User: The target is the cyclin-dependent kinases regulatory subunit from Pezizomycotina: MEKTSARQRRPRLLTDKERDRLEEFVDLIHYSDRYSDKQYEYRHVMLPKQMLKQIPKDYFDTETGTLKILHEEEWRGLGITQSLGWQHYEIHAPEPHILLFKRPKNFQTNAQ

My starting binder is this nanobody: EVQLLESGGGEVQPGGSLRLSCAASGFTVSTAYLSWYRQAPGKQREWVSIIFPGGATRYAESVKGRFTISRDNAKNTLYLQMSSLRAEDTAVYYCARMDFGGKSESNGGYTYWGQGTLVTVKP

The two are predicted to dock like this:
Amino acid sequence: MEKTSARQRRPRLLTDKERDRLEEFVDLIHYSDRYSDKQYEYRHVMLPKQMLKQIPKDYFDTETGTLKILHEEEWRGLGITQSLGWQHYEIHAPEPHILLFKRPKNFQTNAQ
Amino acid sequence: EVQLLESGGGEVQPGGSLRLSCAASGFTVSTAYLSWYRQAPGKQREWVSIIFPGGATRYAESVKGRFTISRDNAKNTLYLQMSSLRAEDTAVYYCARMDFGGKSESNGGYTYWGQGTLVTVKP
């Protein structure tokens, strides 16, 4: 018996014009401290609310109005800078300008 | 000055319930990211739950379905309702406020900590 799964969405990269419009917000992106449970580290990243108006509509779920789960290439393209292994994993609908990231505990970011 | 004062810890039997309180001063709880952490003897401090300014909540996998974080904005107080307690829940529980002031991954926001309240689950 075979399970049916939804297709994974391919990354949608920003055009140069889109990247230029977002550049003014990069210095306004803010990062929380990390917190962890037994399995994962977590971090929240806050985008300026005005930045949401400049993010391409393709990055949003049209039914909910919130950001989609973004691929690494996509959220790095928005100007979020963080080490390897972080995964945007959940949509925080009450505050859509906040992205929720997780990474396996003890991920080796500085191995050599 | 930001201050967080936990209370409500104590001894409880397995399967029992306990409610922790965290009285906040120097800021308004409805505008903050507030969380509970715990530290068992000899272990690293671990995150338990968080409540966002908008009221959304999240829980560590080990406590989902058993613990409930909440706040009373009029009393400026954060709560942790614990139920179905187990021996592994024995720890000092800390209230914390997370700051989003950091501008880089390596210099993330500062976390303000309370003094802690001890919860002991005994046979």
């Amino acid at each position: 018996m075979e399970k049916t799964s939804a297709r994974q969405r391919r990354p949608r990269l920003l055009t140069d014009k889109e990247r230029d419009r977002l550049e003014e917000f990069v210095d306004l992106i803010h990062y929380s401290d990390r917190y962890s449970d037994k399995q994962y580290e977590y971090r929240h990243v806050m985008l300026p609310k005005q930045m949401l108006k400049q993010i391409p509509k393709d990055y949003f779920d049209t039914e909910t109005g919130t950001l989609k789960i973004l691929h690494e290439e996509e959220w790095r393209g928005l100007g979020i800078t963080q080490s390897l292994g972080w995964q945007h994993y959940e949509i925080h609908a009450p505050e859509p300008h906040i992205l929720l990231f997780k990474r396996p505990k003890n991920f080796q970011t500085n191995a050599q | 000055e930001v201050q967080l004062l936990e209370s409500g810890g104590g001894e409880v039997q397995p399967g029992g319930s306990l409610r922790l309180s965290c009285a906040a001063s120097g800021f308004t709880v409805s505008t903050a990211y507030l969380s509970w952490y715990r530290q068992a003897p000899g272990k690293q401090r671990e995150w338990v739950s968080i409540i966002f300014p908008g009221g959304a909540t999240r829980y560590a996998e080990s406590v989902k379905g058993r613990f409930t974080i909440s706040r009373d904005n009029a009393k400026n107080t954060l709560y942790l309702q614990m139920s179905s307690l187990r021996a592994e829940d024995t720890a000092v529980y800390y209230c914390a406020r997370m700051d989003f002031g950091g501008k880089s991954e390596s210099n993330g926001g500062y976390t303000y900590w309370g003094q802690g309240t001890l919860v002991t689950v005994k046979p």

What site does it face?

Reply: It is modelled against the target's sheet, around His44, Met46, Ile98 and Leu100, and along the target stretch from His30 to Ser36. CDR1 and CDR2 cover the sheet, CDR3 follows target Tyr31 and its neighbours, and the binder's framework residues Tyr37 and Trp47 meet target Tyr35. Numbering is sequential along each chain, with no antibody scheme. All structures and effects on binding here are computational predictions, not measurements.

User: I need a binder at least as good as the baseline, the best design so far. Does p.Arg58Lys with p.Gly101Asp and p.Gly102Asp clear that bar?

Reply: No, it is predicted to fall short. In the baseline, CDR2 Arg58 forms a salt bridge with target Glu90 and a hydrogen bond with target Tyr89, while CDR3 Gly102 pairs with the backbone of target Tyr31. Two adjacent carboxylates might disturb that pairing, but the variant has no reliable pose to check.

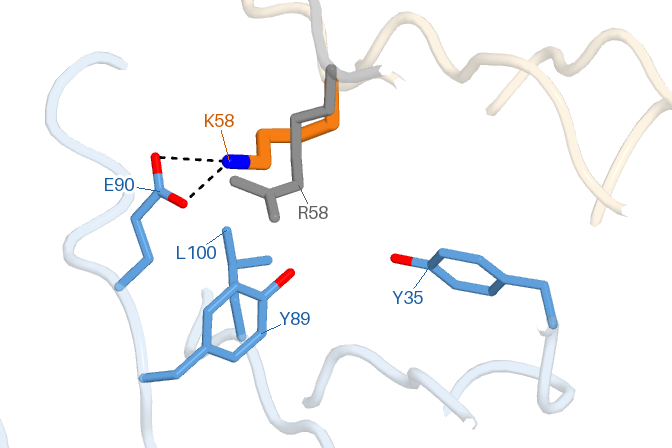
The site of p.Arg58Lys, with the old side chain gray, the new one orange, and target Tyr35, Tyr89, Glu90 and Leu100 blue. The close-ups each come from a single predicted structure, whose polar contacts are dashed; the description keeps to bonds found in a majority of the models.

User: What happens to binding if we go with p.Phe52Thr and p.Met98Asn?

Reply: Predicted binding gets weaker. CDR2 Phe52 normally rests against target His44, His92 and Leu100, and CDR3 Met98 against target Ser32 and Tyr35. Smaller polar side chains probably cover these surfaces poorly, though the variant's placement is uncertain.

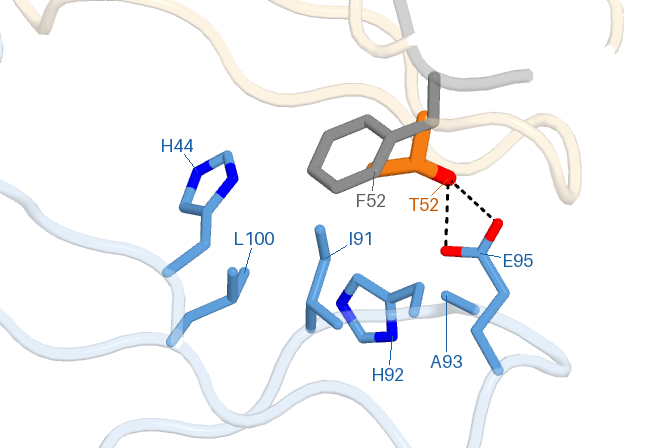
The edit p.Phe52Thr beside target His44, His92 and Leu100.

User: Would it bind better or worse after p.Ile50Val, p.Gly54Asp and p.Gly109Met?

Reply: Worse, by the prediction. In CDR2, Ile50 grazes target Tyr35 and His44, and Gly54 lies near target Glu95. CDR3 Gly109 bonds to the backbone of target Tyr31. Asp54 might repel that glutamate, but without a trustworthy pose the cause stays open.

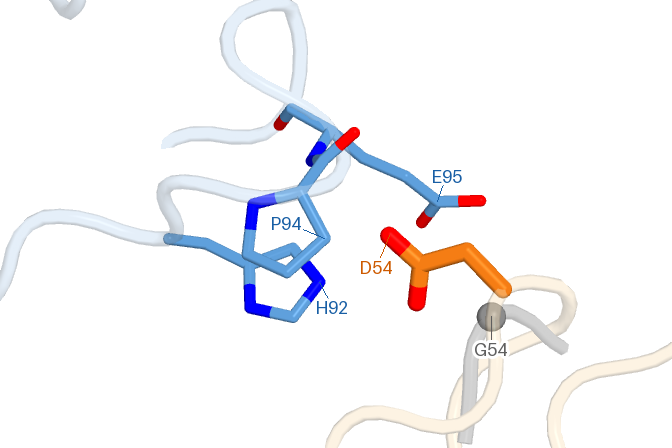
The edit p.Gly54Asp with target His92, Pro94 and Glu95.

User: Would p.Tyr33Arg, p.Phe52His and p.Ser104Lys compromise the hold on the target?

Reply: Yes, the hold is expected to loosen. CDR1 Tyr33 covers target Met46 and Ile98, while CDR3 Ser104 only brushes target Tyr31. The variant cannot be placed with confidence, but replacing Tyr33 and Phe52 with more polar residues plausibly suits this greasy patch badly.

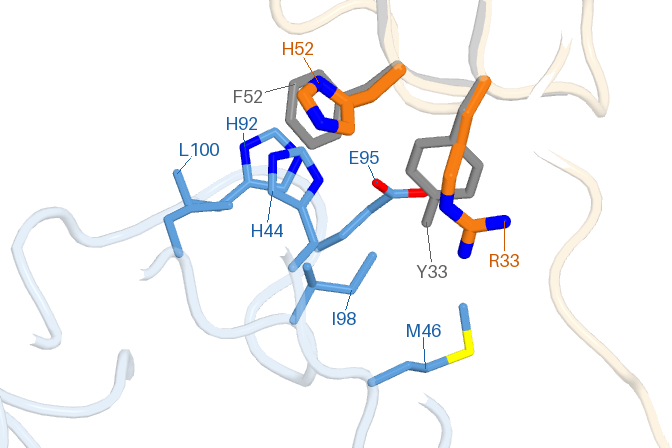
The edits p.Tyr33Arg and p.Phe52His, laid onto the earlier design's pose, with target His44, Met46, His92 and Ile98.

User: True or false: p.Arg58His, p.Gly101Tyr and p.Ser104Met would boost affinity.

Reply: False; predicted affinity goes down. Histidine is unlikely to reproduce the salt bridge to target Glu90, and the other edits add bulk to CDR3 near target His30 and Tyr31. No dependable pose separates these possibilities.

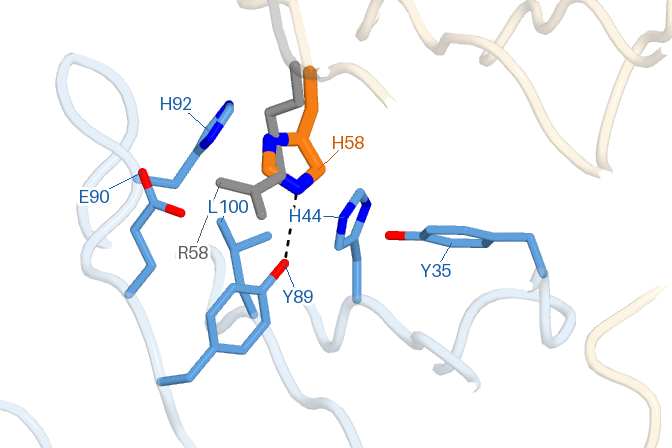
The edit p.Arg58His among target Tyr35, Tyr89, Glu90 and Leu100.

User: Quick sanity check on p.Thr111His: gain, loss, or wash?

Reply: A predicted wash. CDR3 Thr111 hydrogen-bonds to target Asp33, and histidine leans against that residue instead, so the bond appears replaceable. The starting design remains the baseline.

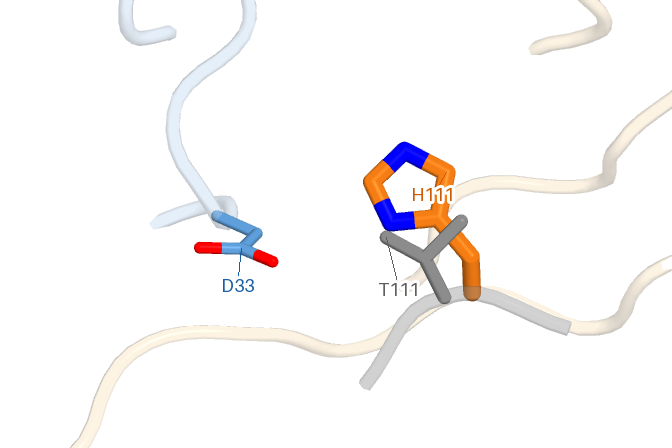
The edit p.Thr111His next to target Asp33.

User: Is a variant with p.Asp99His and p.Ser104Trp at least as good as the baseline?

Reply: No, it falls short in the prediction. Both original CDR3 residues skim target Tyr31, with Asp99 also near target Ser32 and Asp33. The rings may crowd the loop, although the new geometry is too uncertain to tell.

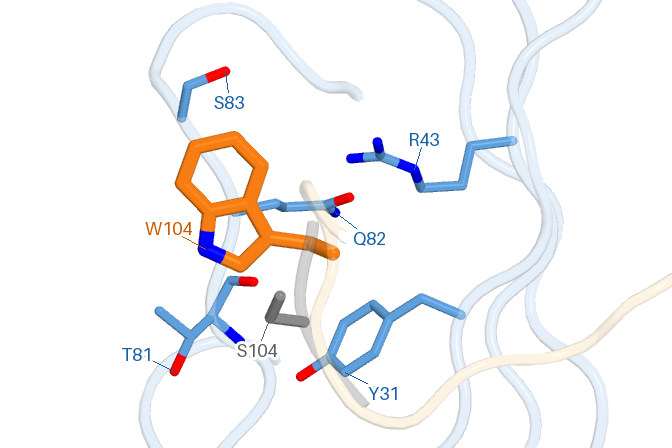
The edit p.Ser104Trp with target Tyr31, Arg43, Thr81 and Gln82.

User: What does p.Gly102Leu alone do to binding?

Reply: Predicted binding improves, and this becomes the baseline. Leucine gives CDR3 a nonpolar side chain that settles against target Leu28 and His30. The backbone bond to target Tyr31 shifts from binder position 102 to Gly101. The likely benefit is extra buried surface with the backbone pairing preserved, even though binder Arg58 lets go of target Tyr89.

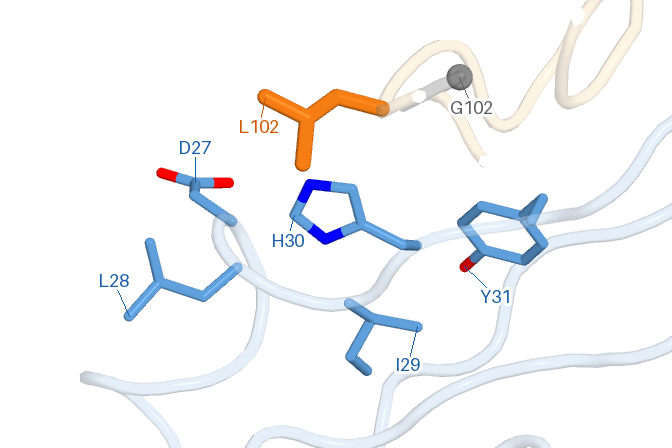
The edit p.Gly102Leu alongside target Leu28, His30 and Tyr31.

User: Better or worse after p.Phe100Val?

Reply: Neither; computed binding is similar. In CDR3, valine keeps phenylalanine's contacts with target His30, Tyr31 and Ser32 but no longer reaches target His44 or Met46. Binder Tyr33 picks up target His44, perhaps compensating. The ring seems dispensable, though the baseline keeps Phe100 this round.

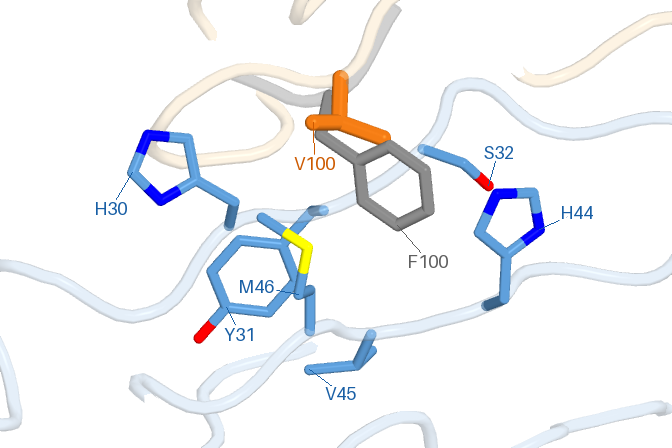
The edit p.Phe100Val with target His30, Ser32, His44 and Met46.

User: Are p.Ala56Ser, p.Asp99Asn and p.Ser104Pro likely to compromise the hold?

Reply: Unlikely; the modelled hold tightens, and all three carry forward. Pro104 keeps serine's contacts with target Tyr31 and Thr81 and adds a backbone hydrogen bond to target Arg43. Ser56 in CDR2 touches target Pro94 more lightly than alanine does, and Asn99 stays peripheral. Elsewhere, binder Ser106 gains a bond to target Asp33, and binder Glu105 a salt bridge to target Arg43. Proline may steady CDR3, and asparagine may ease repulsion near target Asp33, but no edit is isolated.

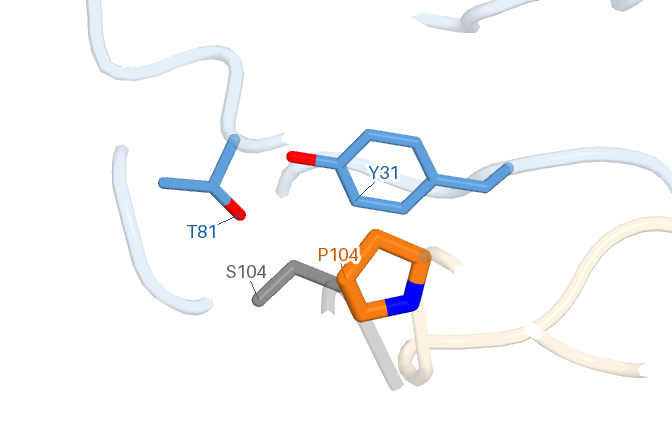
The edit p.Ser104Pro beside target Tyr31 and Thr81.

User: True or false: p.Glu105Tyr, p.Ser106Lys and p.Tyr110His would raise affinity.

Reply: False; computed affinity drops. Binder Glu105 gives up its salt bridge to target Arg43 and its hydrogen bonds to target Ser83, leaving tyrosine against target Thr81. Lys106 and His110 both lose their predecessors' bonds to target Asp33. Stripping these polar links from CDR3 together probably accounts for the drop.

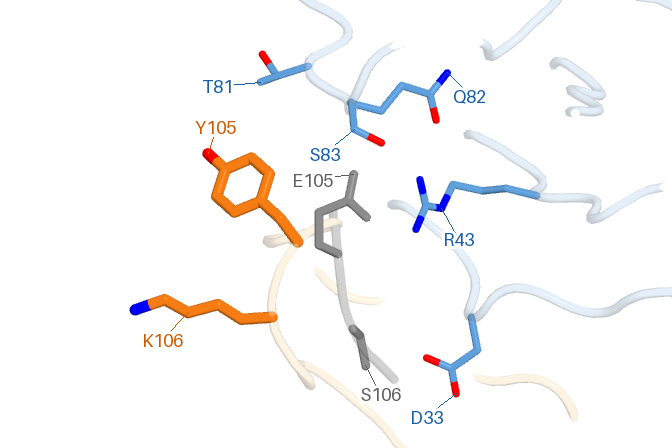
The edits p.Glu105Tyr and p.Ser106Lys with target Asp33, Arg43, Thr81 and Ser83.

User: Gain, loss, or wash for p.Pro53Ala, p.Arg58His and p.Pro104Arg?

Reply: A predicted loss. In CDR2, Ala53 retains little of proline's contact with target Glu95, and His58 trades the salt bridge with target Glu90 for contact with target Ile91. Arg104 merely grazes target Tyr31, without proline's links to target Thr81 and Arg43. Any of these could contribute.

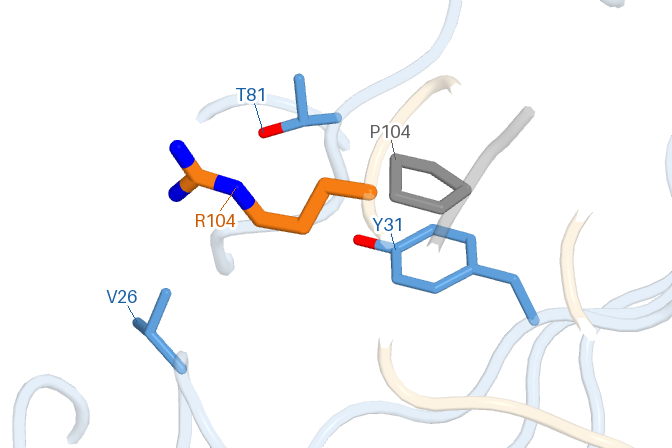
The edit p.Pro104Arg with target Val26, Tyr31 and Thr81.

User: Does p.Thr57Tyr with p.Lys103Asp clear the bar set by the baseline?

Reply: Yes, it is predicted to surpass it, so both edits stay. CDR2 position 57 has no stable target contact before or after, and CDR3 position 103 only brushes target Tyr31 either way. Binder Ile50 gains contact with target Tyr35, while binder Glu105 loses its salt bridge. The contacts do not explain this gain.

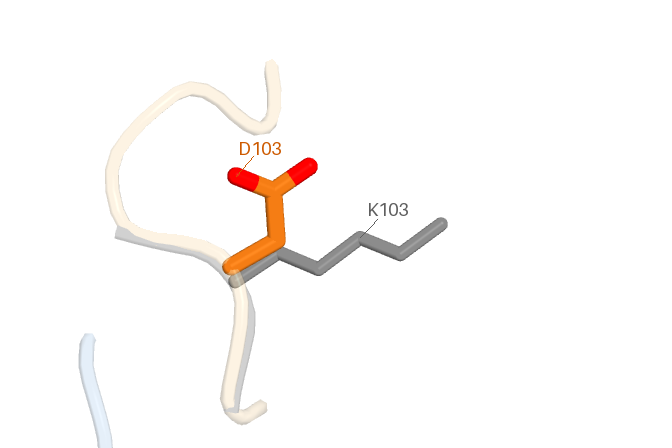
The edit p.Lys103Asp, with no target residue near enough to draw.

User: What happens if we go with p.Ser106Gly?

Reply: Predicted binding gets much weaker. This CDR3 serine hydrogen-bonds to target Asp33, whereas glycine makes no lasting contact. Binder Tyr110 also loses its backbone bond to that aspartate, and binder Met98 and Phe100 lose target His44 and Ile98, respectively. Such scattered changes suggest that glycine loosens the loop, beyond removing a hydroxyl.

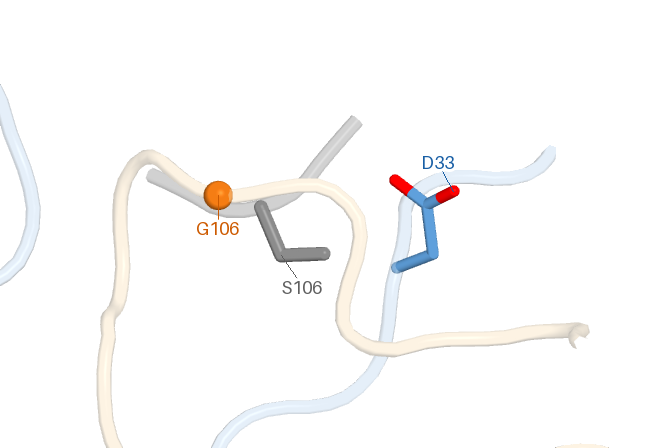
The edit p.Ser106Gly near target Asp33.

User: Would binding be better or worse after p.Arg58Ile, p.Phe100Val and p.Gly101Ser?

Reply: Far better in the prediction, making this the baseline. Ile58 exchanges the salt bridge with target Glu90 for nonpolar contact with target Tyr35 and Leu100. Val100 fits against target His30, Ser32 and Met46, and Ser101 keeps the backbone bond to target Tyr31. Binder Tyr33 and Ile50 gain contact with target Met46 and His44, respectively.

Valine alone is neutral on an earlier baseline, which points toward Ile58, Ser101 or the combination. Binder Ser106 also loses its bond to target Asp33 here, so that bond alone probably does not explain the previous round.

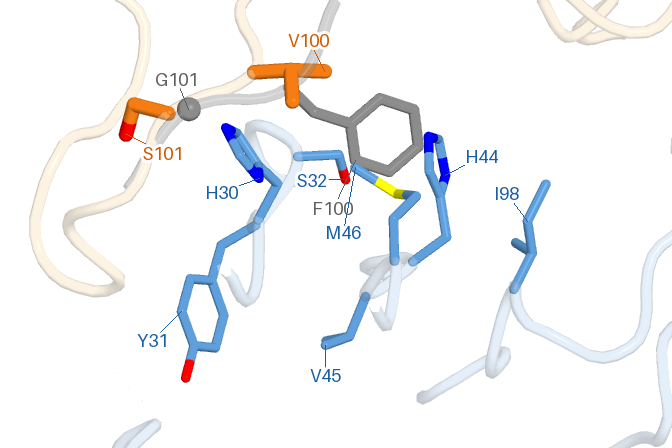
The edits p.Phe100Val and p.Gly101Ser with target His30, Tyr31, Ser32 and Met46.

User: Would p.Val100Phe, p.Leu102Asn and p.Asn107Gly compromise the hold?

Reply: Yes, severely, as modelled. Phe100 regains target Tyr31 and His44, but Asn102 loses leucine's fit against target Leu28 and only skims target His30. Further along CDR3, Gly107 gives up asparagine's hydrogen bond to the backbone of target Arg34. Those losses are plausible causes, though their shares are unknown.

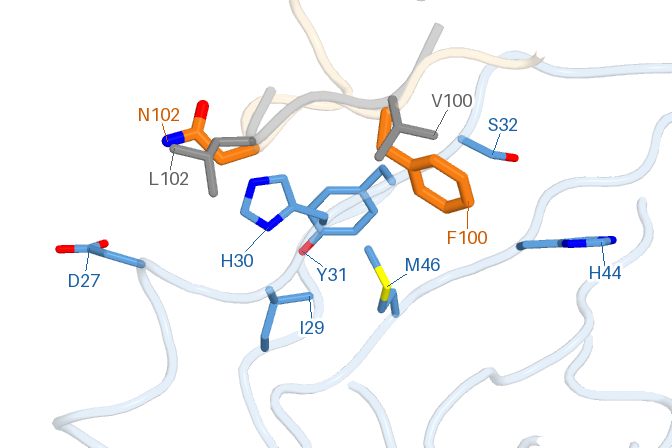
The edits p.Val100Phe and p.Leu102Asn among target Asp27, His30, Tyr31 and His44.

User: True or false: p.Met98Tyr, p.Pro104Met and p.Asn107Gln would boost affinity.

Reply: False; affinity is expected to fall. Tyr98 adds a hydrogen bond to target His44 but loses methionine's contact with target Tyr35. Met104 keeps most of proline's contacts, except target Gln82, and the longer Gln107 no longer engages target Arg34. The new bond apparently cannot offset the poorer fit.

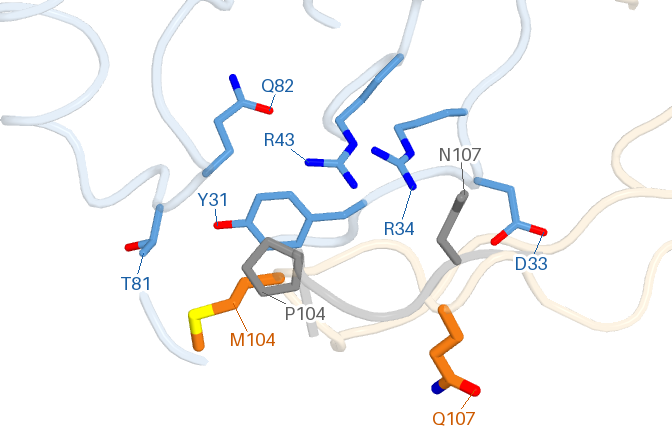
The edits p.Pro104Met and p.Asn107Gln with target Tyr31, Arg34, Arg43 and Gln82.

User: Quick check on p.Phe52Trp, p.Leu102Tyr and p.Gly109Phe: gain, loss, or wash?

Reply: A large predicted loss. Trp52 and Tyr102 keep the old contacts and add hydrogen bonds to target His44 and His30, respectively, while Phe109 finds no steady partner. However, binder Ile58 leaves target Tyr35 and Leu100, and binder Ser56 loses a bond to target His92. The added bulk may displace CDR2.

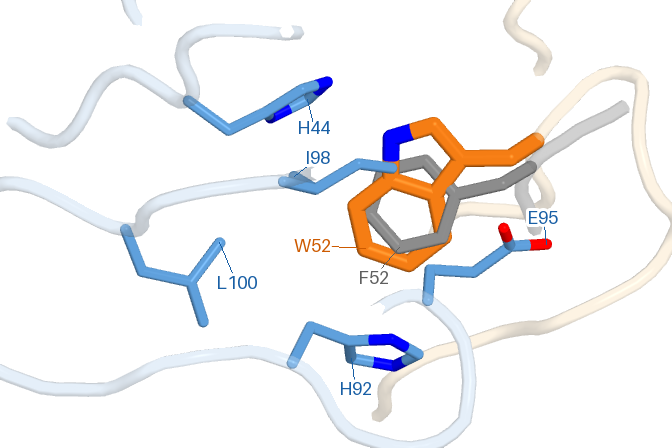
The edit p.Phe52Trp beside target His44, His92, Ile98 and Leu100.

User: Which design comes out best overall?

Reply: The one carrying p.Ala56Ser, p.Thr57Tyr, p.Arg58Ile, p.Asp99Asn, p.Phe100Val, p.Gly101Ser, p.Gly102Leu, p.Lys103Asp and p.Ser104Pro. It has a confidently modelled interface and is predicted to bind far better than the start.

Its sequence is: EVQLLESGGGEVQPGGSLRLSCAASGFTVSTAYLSWYRQAPGKQREWVSIIFPGGSYIYAESVKGRFTISRDNAKNTLYLQMSSLRAEDTAVYYCARMNVSLDPESNGGYTYWGQGTLVTVKP

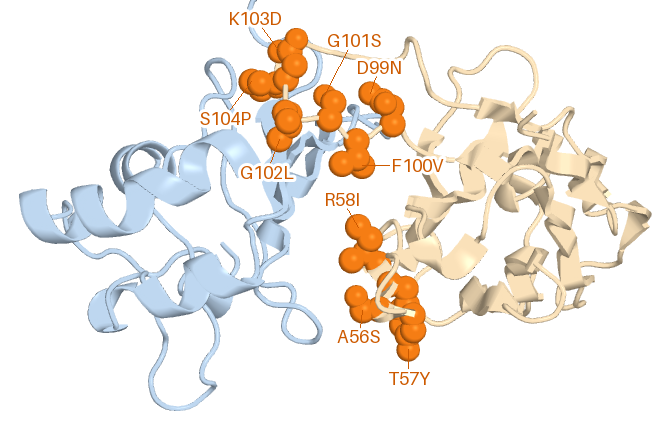
The whole final complex, with the target pale blue, the binder pale orange and side chains that differ from the start as orange spheres.

User: So what does this target want from a binder?

Reply: The predictions favor aromatic and nonpolar cover over the sheet and around target Tyr35. Binder Tyr33 and Phe52 together cover target His44, Met46, His92 and Ile98, while binder Tyr37, Trp47, Ile50, Ile58 and Met98 gather around that tyrosine.

In CDR3, they favor leucine at 102 against target Leu28 and His30, the only gain traced to a single edit. Valine suffices at 100, and Asn99 and Ser101 pair with the backbone of target Asp33 and Tyr31. Keeping serine at 106 is favored, as are Pro104, Asn107 and CDR2 Ser56, although the evidence for those three comes from grouped edits.

The predictions argue most directly against glycine at binder position 106. More tentatively, they disfavor polar replacements at 33, 52, 98 and 102, and bulkier residues at 52, 102, 104 and 109. An added hydrogen bond appears to be a poor trade when the surrounding packing is lost.